Researcher: This site on Immunity protein 22 from Paenibacillus albidus mixes aromatic and aliphatic side chains with many acidic ones. How does a binder cover the greasy parts while accommodating the charges?

The target is MKHAVAIWTGDCESAEALDEYTNGTYDEEGEYVRSDFMKDTGIEWLDMDFMEIHYIQDEQGLKELLEYLRHDYSQDEAFRNQLPPEMDQALAAGNAVILLYGNDSLYGPVNEFLLRSTDADFSGEAAAFTIQTLVRYETPEK

The starting design, an 88-residue minibinder, is NNLKEIIDSMSDEEKKELKRELLEELMEEVEKVINEYKDTNPELAEELEEIYFPIEVMLNKPDFDMYDIIEFRKWMKKQFEKVIEKYQ

Predicted structure:
Amino acid sequence: MKHAVAIWTGDCESAEALDEYTNGTYDEEGEYVRSDFMKDTGIEWLDMDFMEIHYIQDEQGLKELLEYLRHDYSQDEAFRNQLPPEMDQALAAGNAVILLYGNDSLYGPVNEFLLRSTDADFSGEAAAFTIQTLVRYETPEK
Amino acid sequence: NNLKEIIDSMSDEEKKELKRELLEELMEEVEKVINEYKDTNPELAEELEEIYFPIEVMLNKPDFDMYDIIEFRKWMKKQFEKVIEKYQ
């Protein structure tokens, strides 16, 4: 099974602001309006079911998120070994994390297709969020 | 009428049928080109299988937002056209 995971860190005024930053909307005529996250990263479309957003309220929240990312998110060594050691400092310097993921299984292919693209660097010039890693790894077929 | 008025007037069953029609129609378009070129341009056919698979996944999702389906279809059709253009 092929996996892709992208992790951004940054600052938001609140959990609600993070939600607004990442959610695409539909205007009064029904036309899609990309979120500011999508505009900043150059993403035209993504599967919101395969996105996680985390707002860090305090030091306990930071500890829990670091434990989640480094220990609980994946049991696979290929994922954990690709998480940069600098990521802990980046998470501590901000208050928000955006995680976009996919896999080539039944429900993950939309974002896996997106994250596999070699044309997307996901680095916004003026973005409030900075990409920390884009991890690609394979697990045994289930 | 605009897209919002049309979608908001639809029942859940009408939305399920429209989703099926829109995504199956696109899947059929992609599959036709795959079958046309699988023997003569297997690289094109392989890239188109990569287009087909996400559409099939989205078709089979039990929970969906009709606005998302319409926009997803536009995006995948754009990807399909990009792949075709690459091999011309």

Modeller: It approaches mainly with helices 3 and 4, which lie against the target's W45, P109, V110 and F113. All structures and binding outcomes here are computational predictions, and none has been measured. Each step is compared with the parent, the best design up to that point.

Researcher: What happens with Q to D at position 79, in the binder's helix 4?

Modeller: Predicted binding is greatly reduced, and the parent stays. Q79 rests against the target's F113, whereas the variant cannot be placed reliably. Aspartate is shorter and charged, so it probably makes a poor neighbour for that ring.

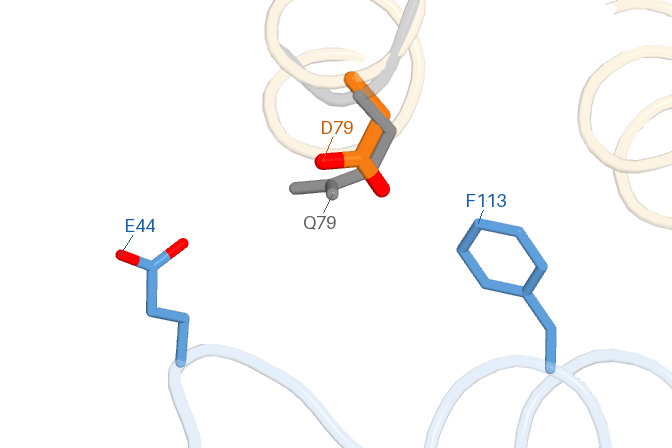
Q to D at position 79, overlaid on the parent's pose near target E44 and F113, with the old side chain gray, the new one orange and target residues blue. Here and below, any dashes link polar atoms that lie close in one sampled model; only those that persist from model to model count as bonds in the text.

Researcher: And D to S at position 68, in the same helix?

Modeller: It is superior by the score and becomes the parent. D68 hydrogen-bonds to the target's Y26 and touches W45; S68 instead hydrogen-bonds to W45, including through backbone. The binder's W75 also reaches target E44, while its K4 lets go of E28 and E29. A small neutral hydroxyl plausibly suits this acidic surface better than a carboxylate.

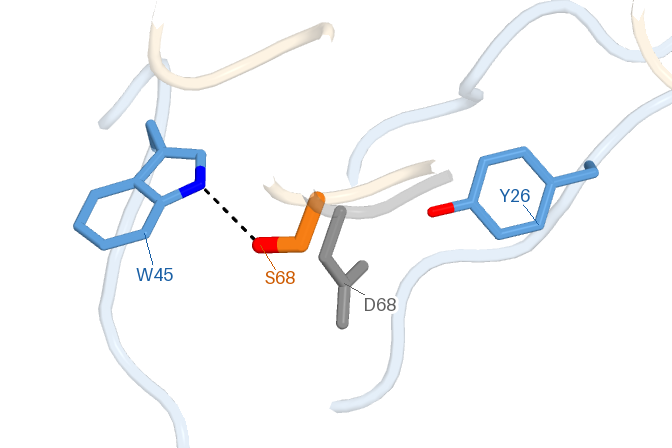
D to S at position 68, with target Y26 and W45.

Researcher: What about V to G at position 57 together with F to W at position 72?

Modeller: The pair is far inferior by the score and is dropped. In the parent, V57 in helix 3 meets the target's Y107, P109 and V110, and F72 in helix 4 meets W45 and V110. The variant has no dependable bound structure. Glycine removes a hydrophobic side chain and can loosen a helix, while tryptophan may crowd its neighbours, but either could be responsible.

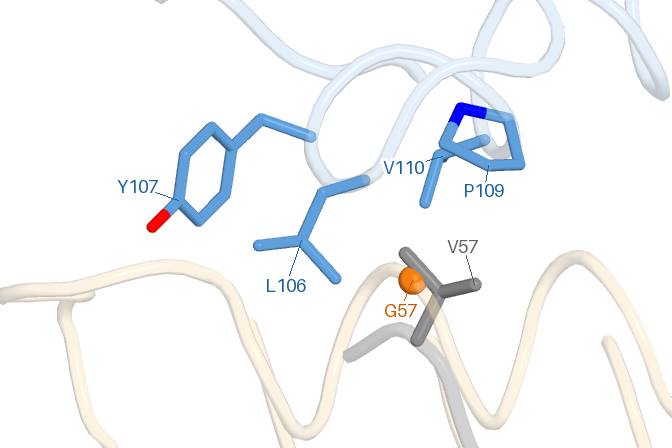
V to G at position 57, with target L106, Y107, P109 and V110.

Researcher: How does E to F at position 50, in helix 3, fare?

Modeller: Predicted affinity is much lower, so we keep the parent. E50 forms a salt bridge with the target's R116, and with phenylalanine no convincing complex emerges. The likely cost is replacing the arginine's charge partner with a bulky neutral ring.

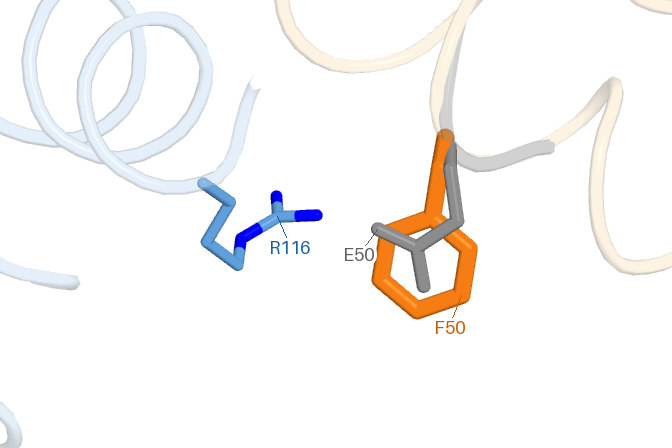
E to F at position 50, overlaid on the parent's pose beside target R116.

Researcher: Take K to E at position 61 with K to R at position 82.

Modeller: Predicted binding is sharply reduced, and neither is kept. K61, in the loop between helices 3 and 4, pairs with the target's D47 and D49 and leans on Y107. K82, in helix 4, pairs with D119. The variant's placement is uncertain. I suspect repulsion between E61 and the aspartates, since arginine preserves the charge at 82, but this step cannot separate them.

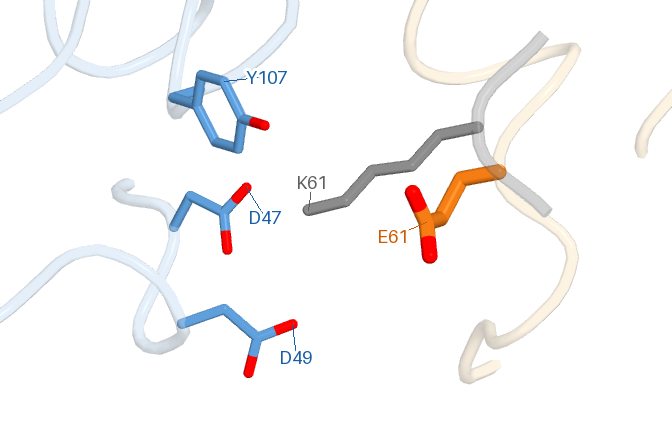
K to E at position 61, with target D47, D49 and Y107.

Researcher: Suppose we combine S to K at position 68 and F to Y at position 72.

Modeller: That is far inferior by the score, and the parent stands. S68 hydrogen-bonds to the target's W45 and F72 sits against W45 and V110, but the variant finds no trustworthy pose. Lysine may be too long for the serine's place, or tyrosine may push a hydroxyl into a nonpolar contact.

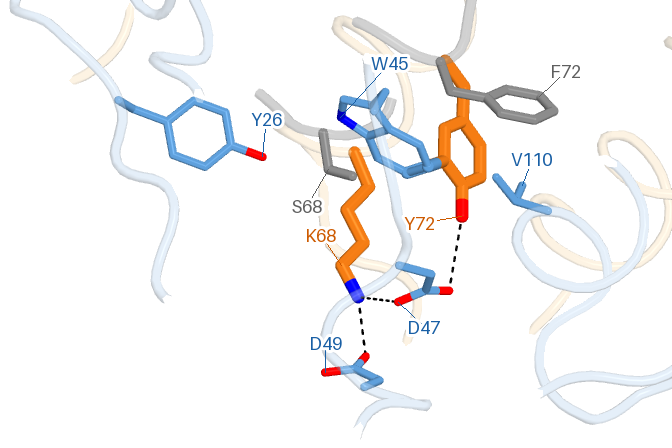
S to K at position 68 and F to Y at position 72, with target Y26, W45, D47, D49 and V110.

Researcher: What does P to W at position 62, in the loop before helix 4, do?

Modeller: Predicted affinity is lower, and the mutation is discarded. P62 lies against the target's Y107, while tryptophan makes no lasting contact. The binder's V57 also loses Y107 and V110, and N60 loses its backbone hydrogen bond to Y107. New contacts, from binder F53 to target D104 and S105 and from binder F64 to W45, apparently don't compensate. Proline's rigidity may hold this loop in shape.

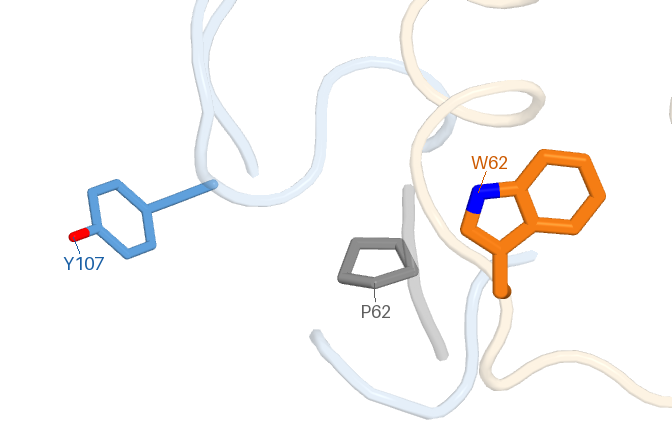
P to W at position 62, with target Y107.

Researcher: And N to G at position 1, the binder's very tip?

Modeller: Predicted binding is essentially unchanged, so the parent keeps N1. Neither residue has a persistent contact with the target, which fits the lack of effect.

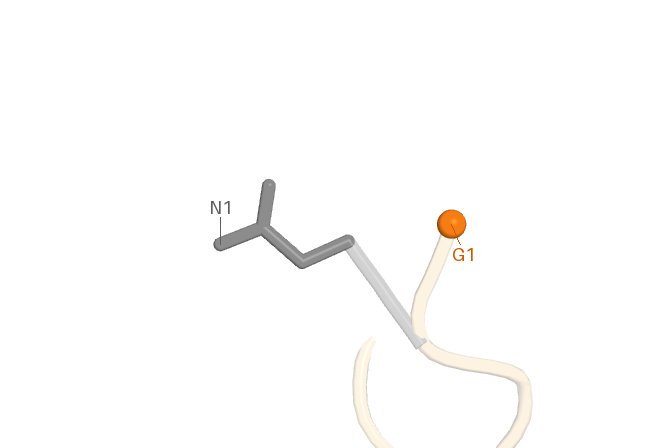
N to G at position 1, with no target residue near enough to draw.

Researcher: What comes of K to F at position 61?

Modeller: It is far inferior by the score and is set aside. Phenylalanine might seem a match for the target's Y107, but it cannot replace the lysine's salt bridges to D47 and D49, and no reliable complex is predicted. This suggests that losing the positive charge is costly even without reversing it.

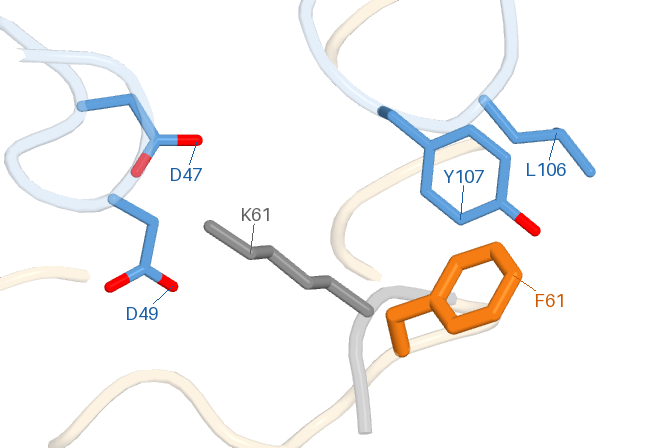
K to F at position 61, with target D47, D49, L106 and Y107.

Researcher: How about I to V at position 34 plus Y to I at position 67?

Modeller: Predicted binding is improved, and both pass into the new parent. Position 34, in helix 2, has no stable target contact with either residue. In helix 4, Y67 touches the target's Y26, whereas I67 touches both Y26 and Y32. The binder's K4 gains Y26, and its K74 loses a salt bridge to target E31. A compact branched side chain may fit those tyrosines better, though an indirect contribution from V34 remains possible.

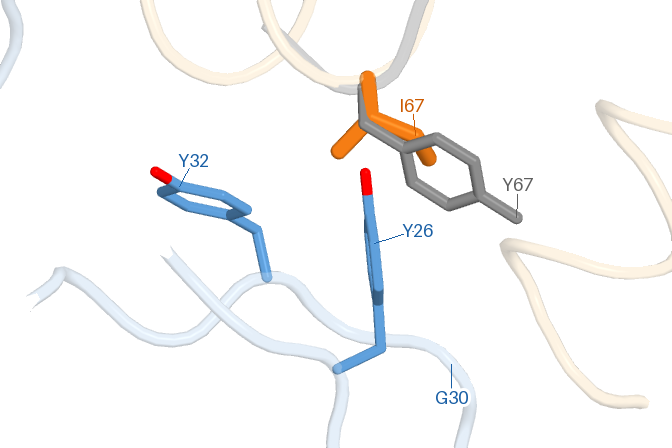
Y to I at position 67, with target Y26, G30 and Y32.

Researcher: What of F to Y at position 53, in helix 3?

Modeller: The two are about level by the score, and F53 stays. Both rings rest on the target's P109, so the added hydroxyl seems tolerated without offering anything.

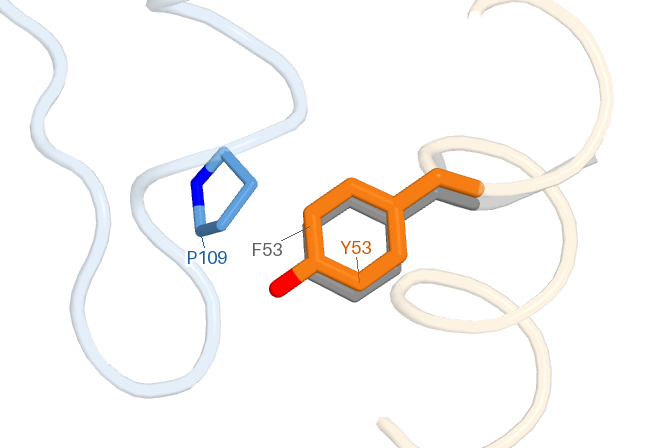
F to Y at position 53, with target P109.

Researcher: And E to W at position 50?

Modeller: Predicted affinity is far lower, leaving the parent in place. Tryptophan cannot form the glutamate's salt bridge to target R116, and the binding mode becomes uncertain. As with phenylalanine, lost charge, added bulk or both could explain it.

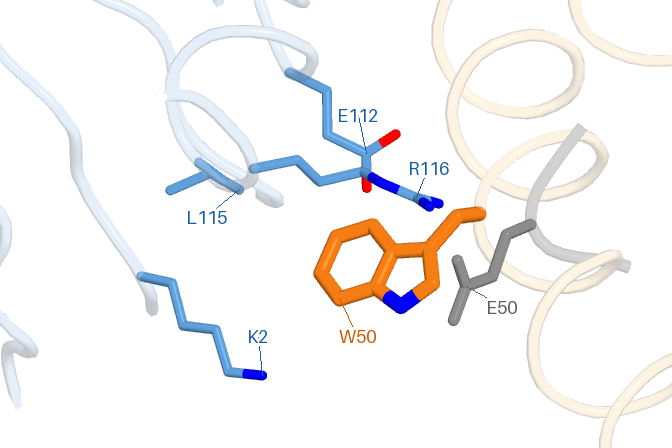
E to W at position 50, with target K2, E112, L115 and R116.

Researcher: Where does K to P at position 61 leave us?

Modeller: With greatly reduced predicted binding and the same parent. The lysine's links to target D47, D49 and Y107 give way to a complex that cannot be modelled with confidence. Proline removes the charge and may also distort the loop.

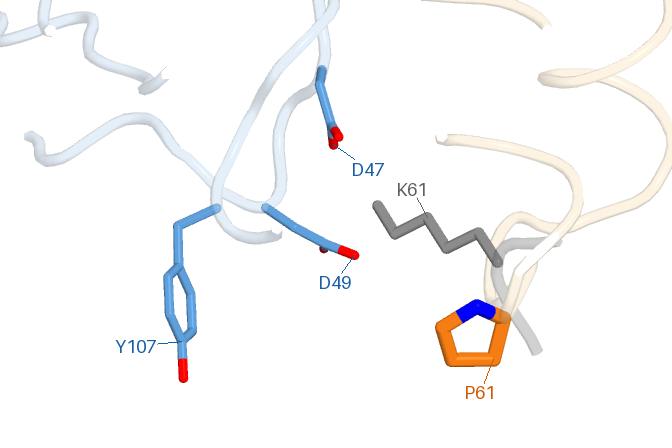
K to P at position 61, with target D47, D49 and Y107.

Researcher: Consider I to K at position 67 with W to Y at position 75, both in helix 4.

Modeller: The combination is far inferior by the score and is not retained. K67 keeps the target's Y26 but loses Y32. Y75 keeps E44, W45 and F113 but misses L114, which the larger tryptophan reaches. The binder's K4 also leaves Y26 and G30. Both mutations appear to thin the hydrophobic packing, so I cannot assign the loss to either alone.

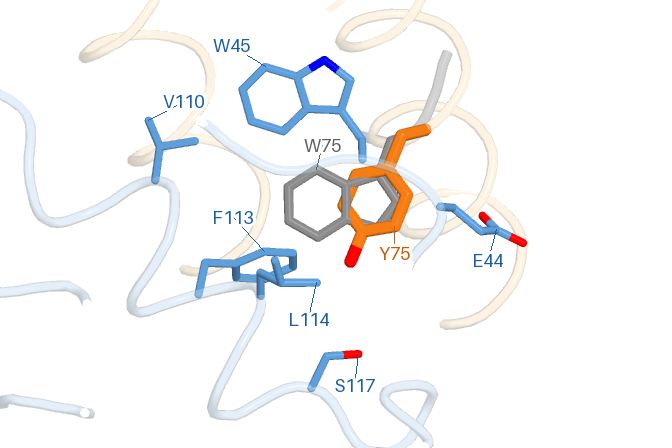
W to Y at position 75, with target E44, W45, V110, F113, L114 and S117.

Researcher: What follows from P to L at position 54, in helix 3?

Modeller: Predicted affinity is much higher, and this becomes the parent. Proline touches only the target's F113 in the outgoing parent, while leucine spans P109, V110 and F113. The binder's E50 also gains F113, and its W75 gains V110. Leucine probably fills this hydrophobic patch more fully, and it restores a backbone NH that may steady the helix.

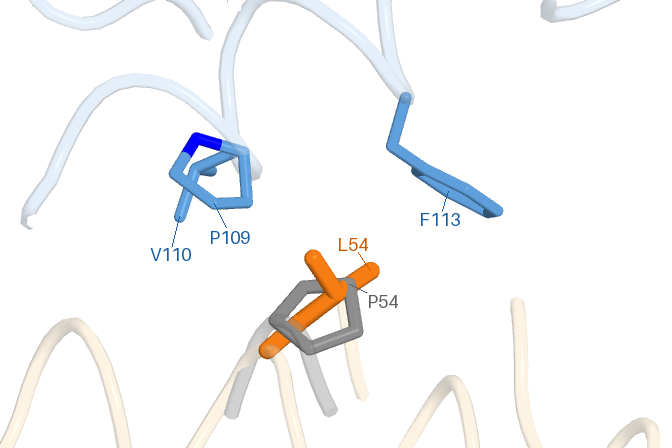
P to L at position 54, with target P109, V110 and F113.

Researcher: And K to L at position 61?

Modeller: Predicted binding is reduced, so K61 remains. Leucine gives up the salt bridges to target D47 and D49 and makes no sustained contact. Y107 loses the binder's V57, N60 and P62 as well, and binder E50 and E71 end up near the like-charged target E112 and E31. With the other replacements here, this suggests that lysine anchors the loop and its neighbours.

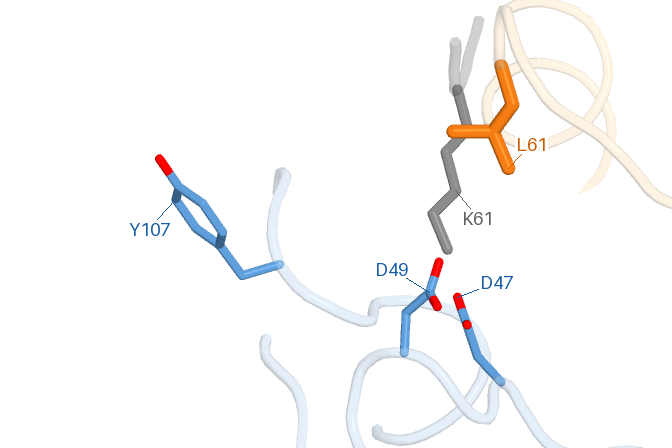
K to L at position 61, with target D47, D49 and Y107.

Researcher: Which design is best overall?

Modeller: The one carrying I to V at position 34, P to L at position 54, Y to I at position 67 and D to S at position 68. It is far superior to the start by the score, with a confidently predicted interface.

Its sequence is NNLKEIIDSMSDEEKKELKRELLEELMEEVEKVVNEYKDTNPELAEELEEIYFLIEVMLNKPDFDMISIIEFRKWMKKQFEKVIEKYQ

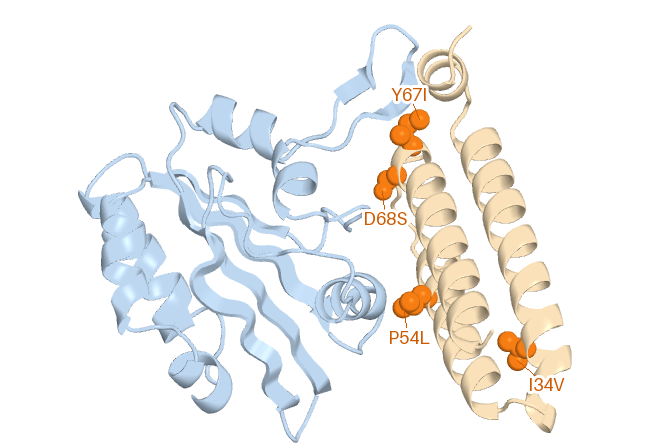
The whole final complex, with the target pale blue, the binder pale orange and side chains that differ from the start as orange spheres.

Researcher: So what does this target want from a binder?

Modeller: The predictions favor close hydrophobic packing with matched charges around it. The binder's L54, V57, F72 and W75 cover the patch formed by target W45, P109, V110 and F113, with leucine the clearest single gain. Small, neutral S68 hydrogen-bonds to W45, and I67 meets Y26 and Y32, although support for positions 57, 67, 72 and 75 comes from paired mutations. Position 53 accepts phenylalanine or tyrosine.

Around that core, they favor lysine at 61 for the target's D47 and D49, glutamate at 50 for R116, proline at 62 beside Y107, and glutamine at 79 against F113. They argue against swapping those salt bridges for hydrophobic side chains, putting tryptophan at 62, or placing aspartate at 68 or 79.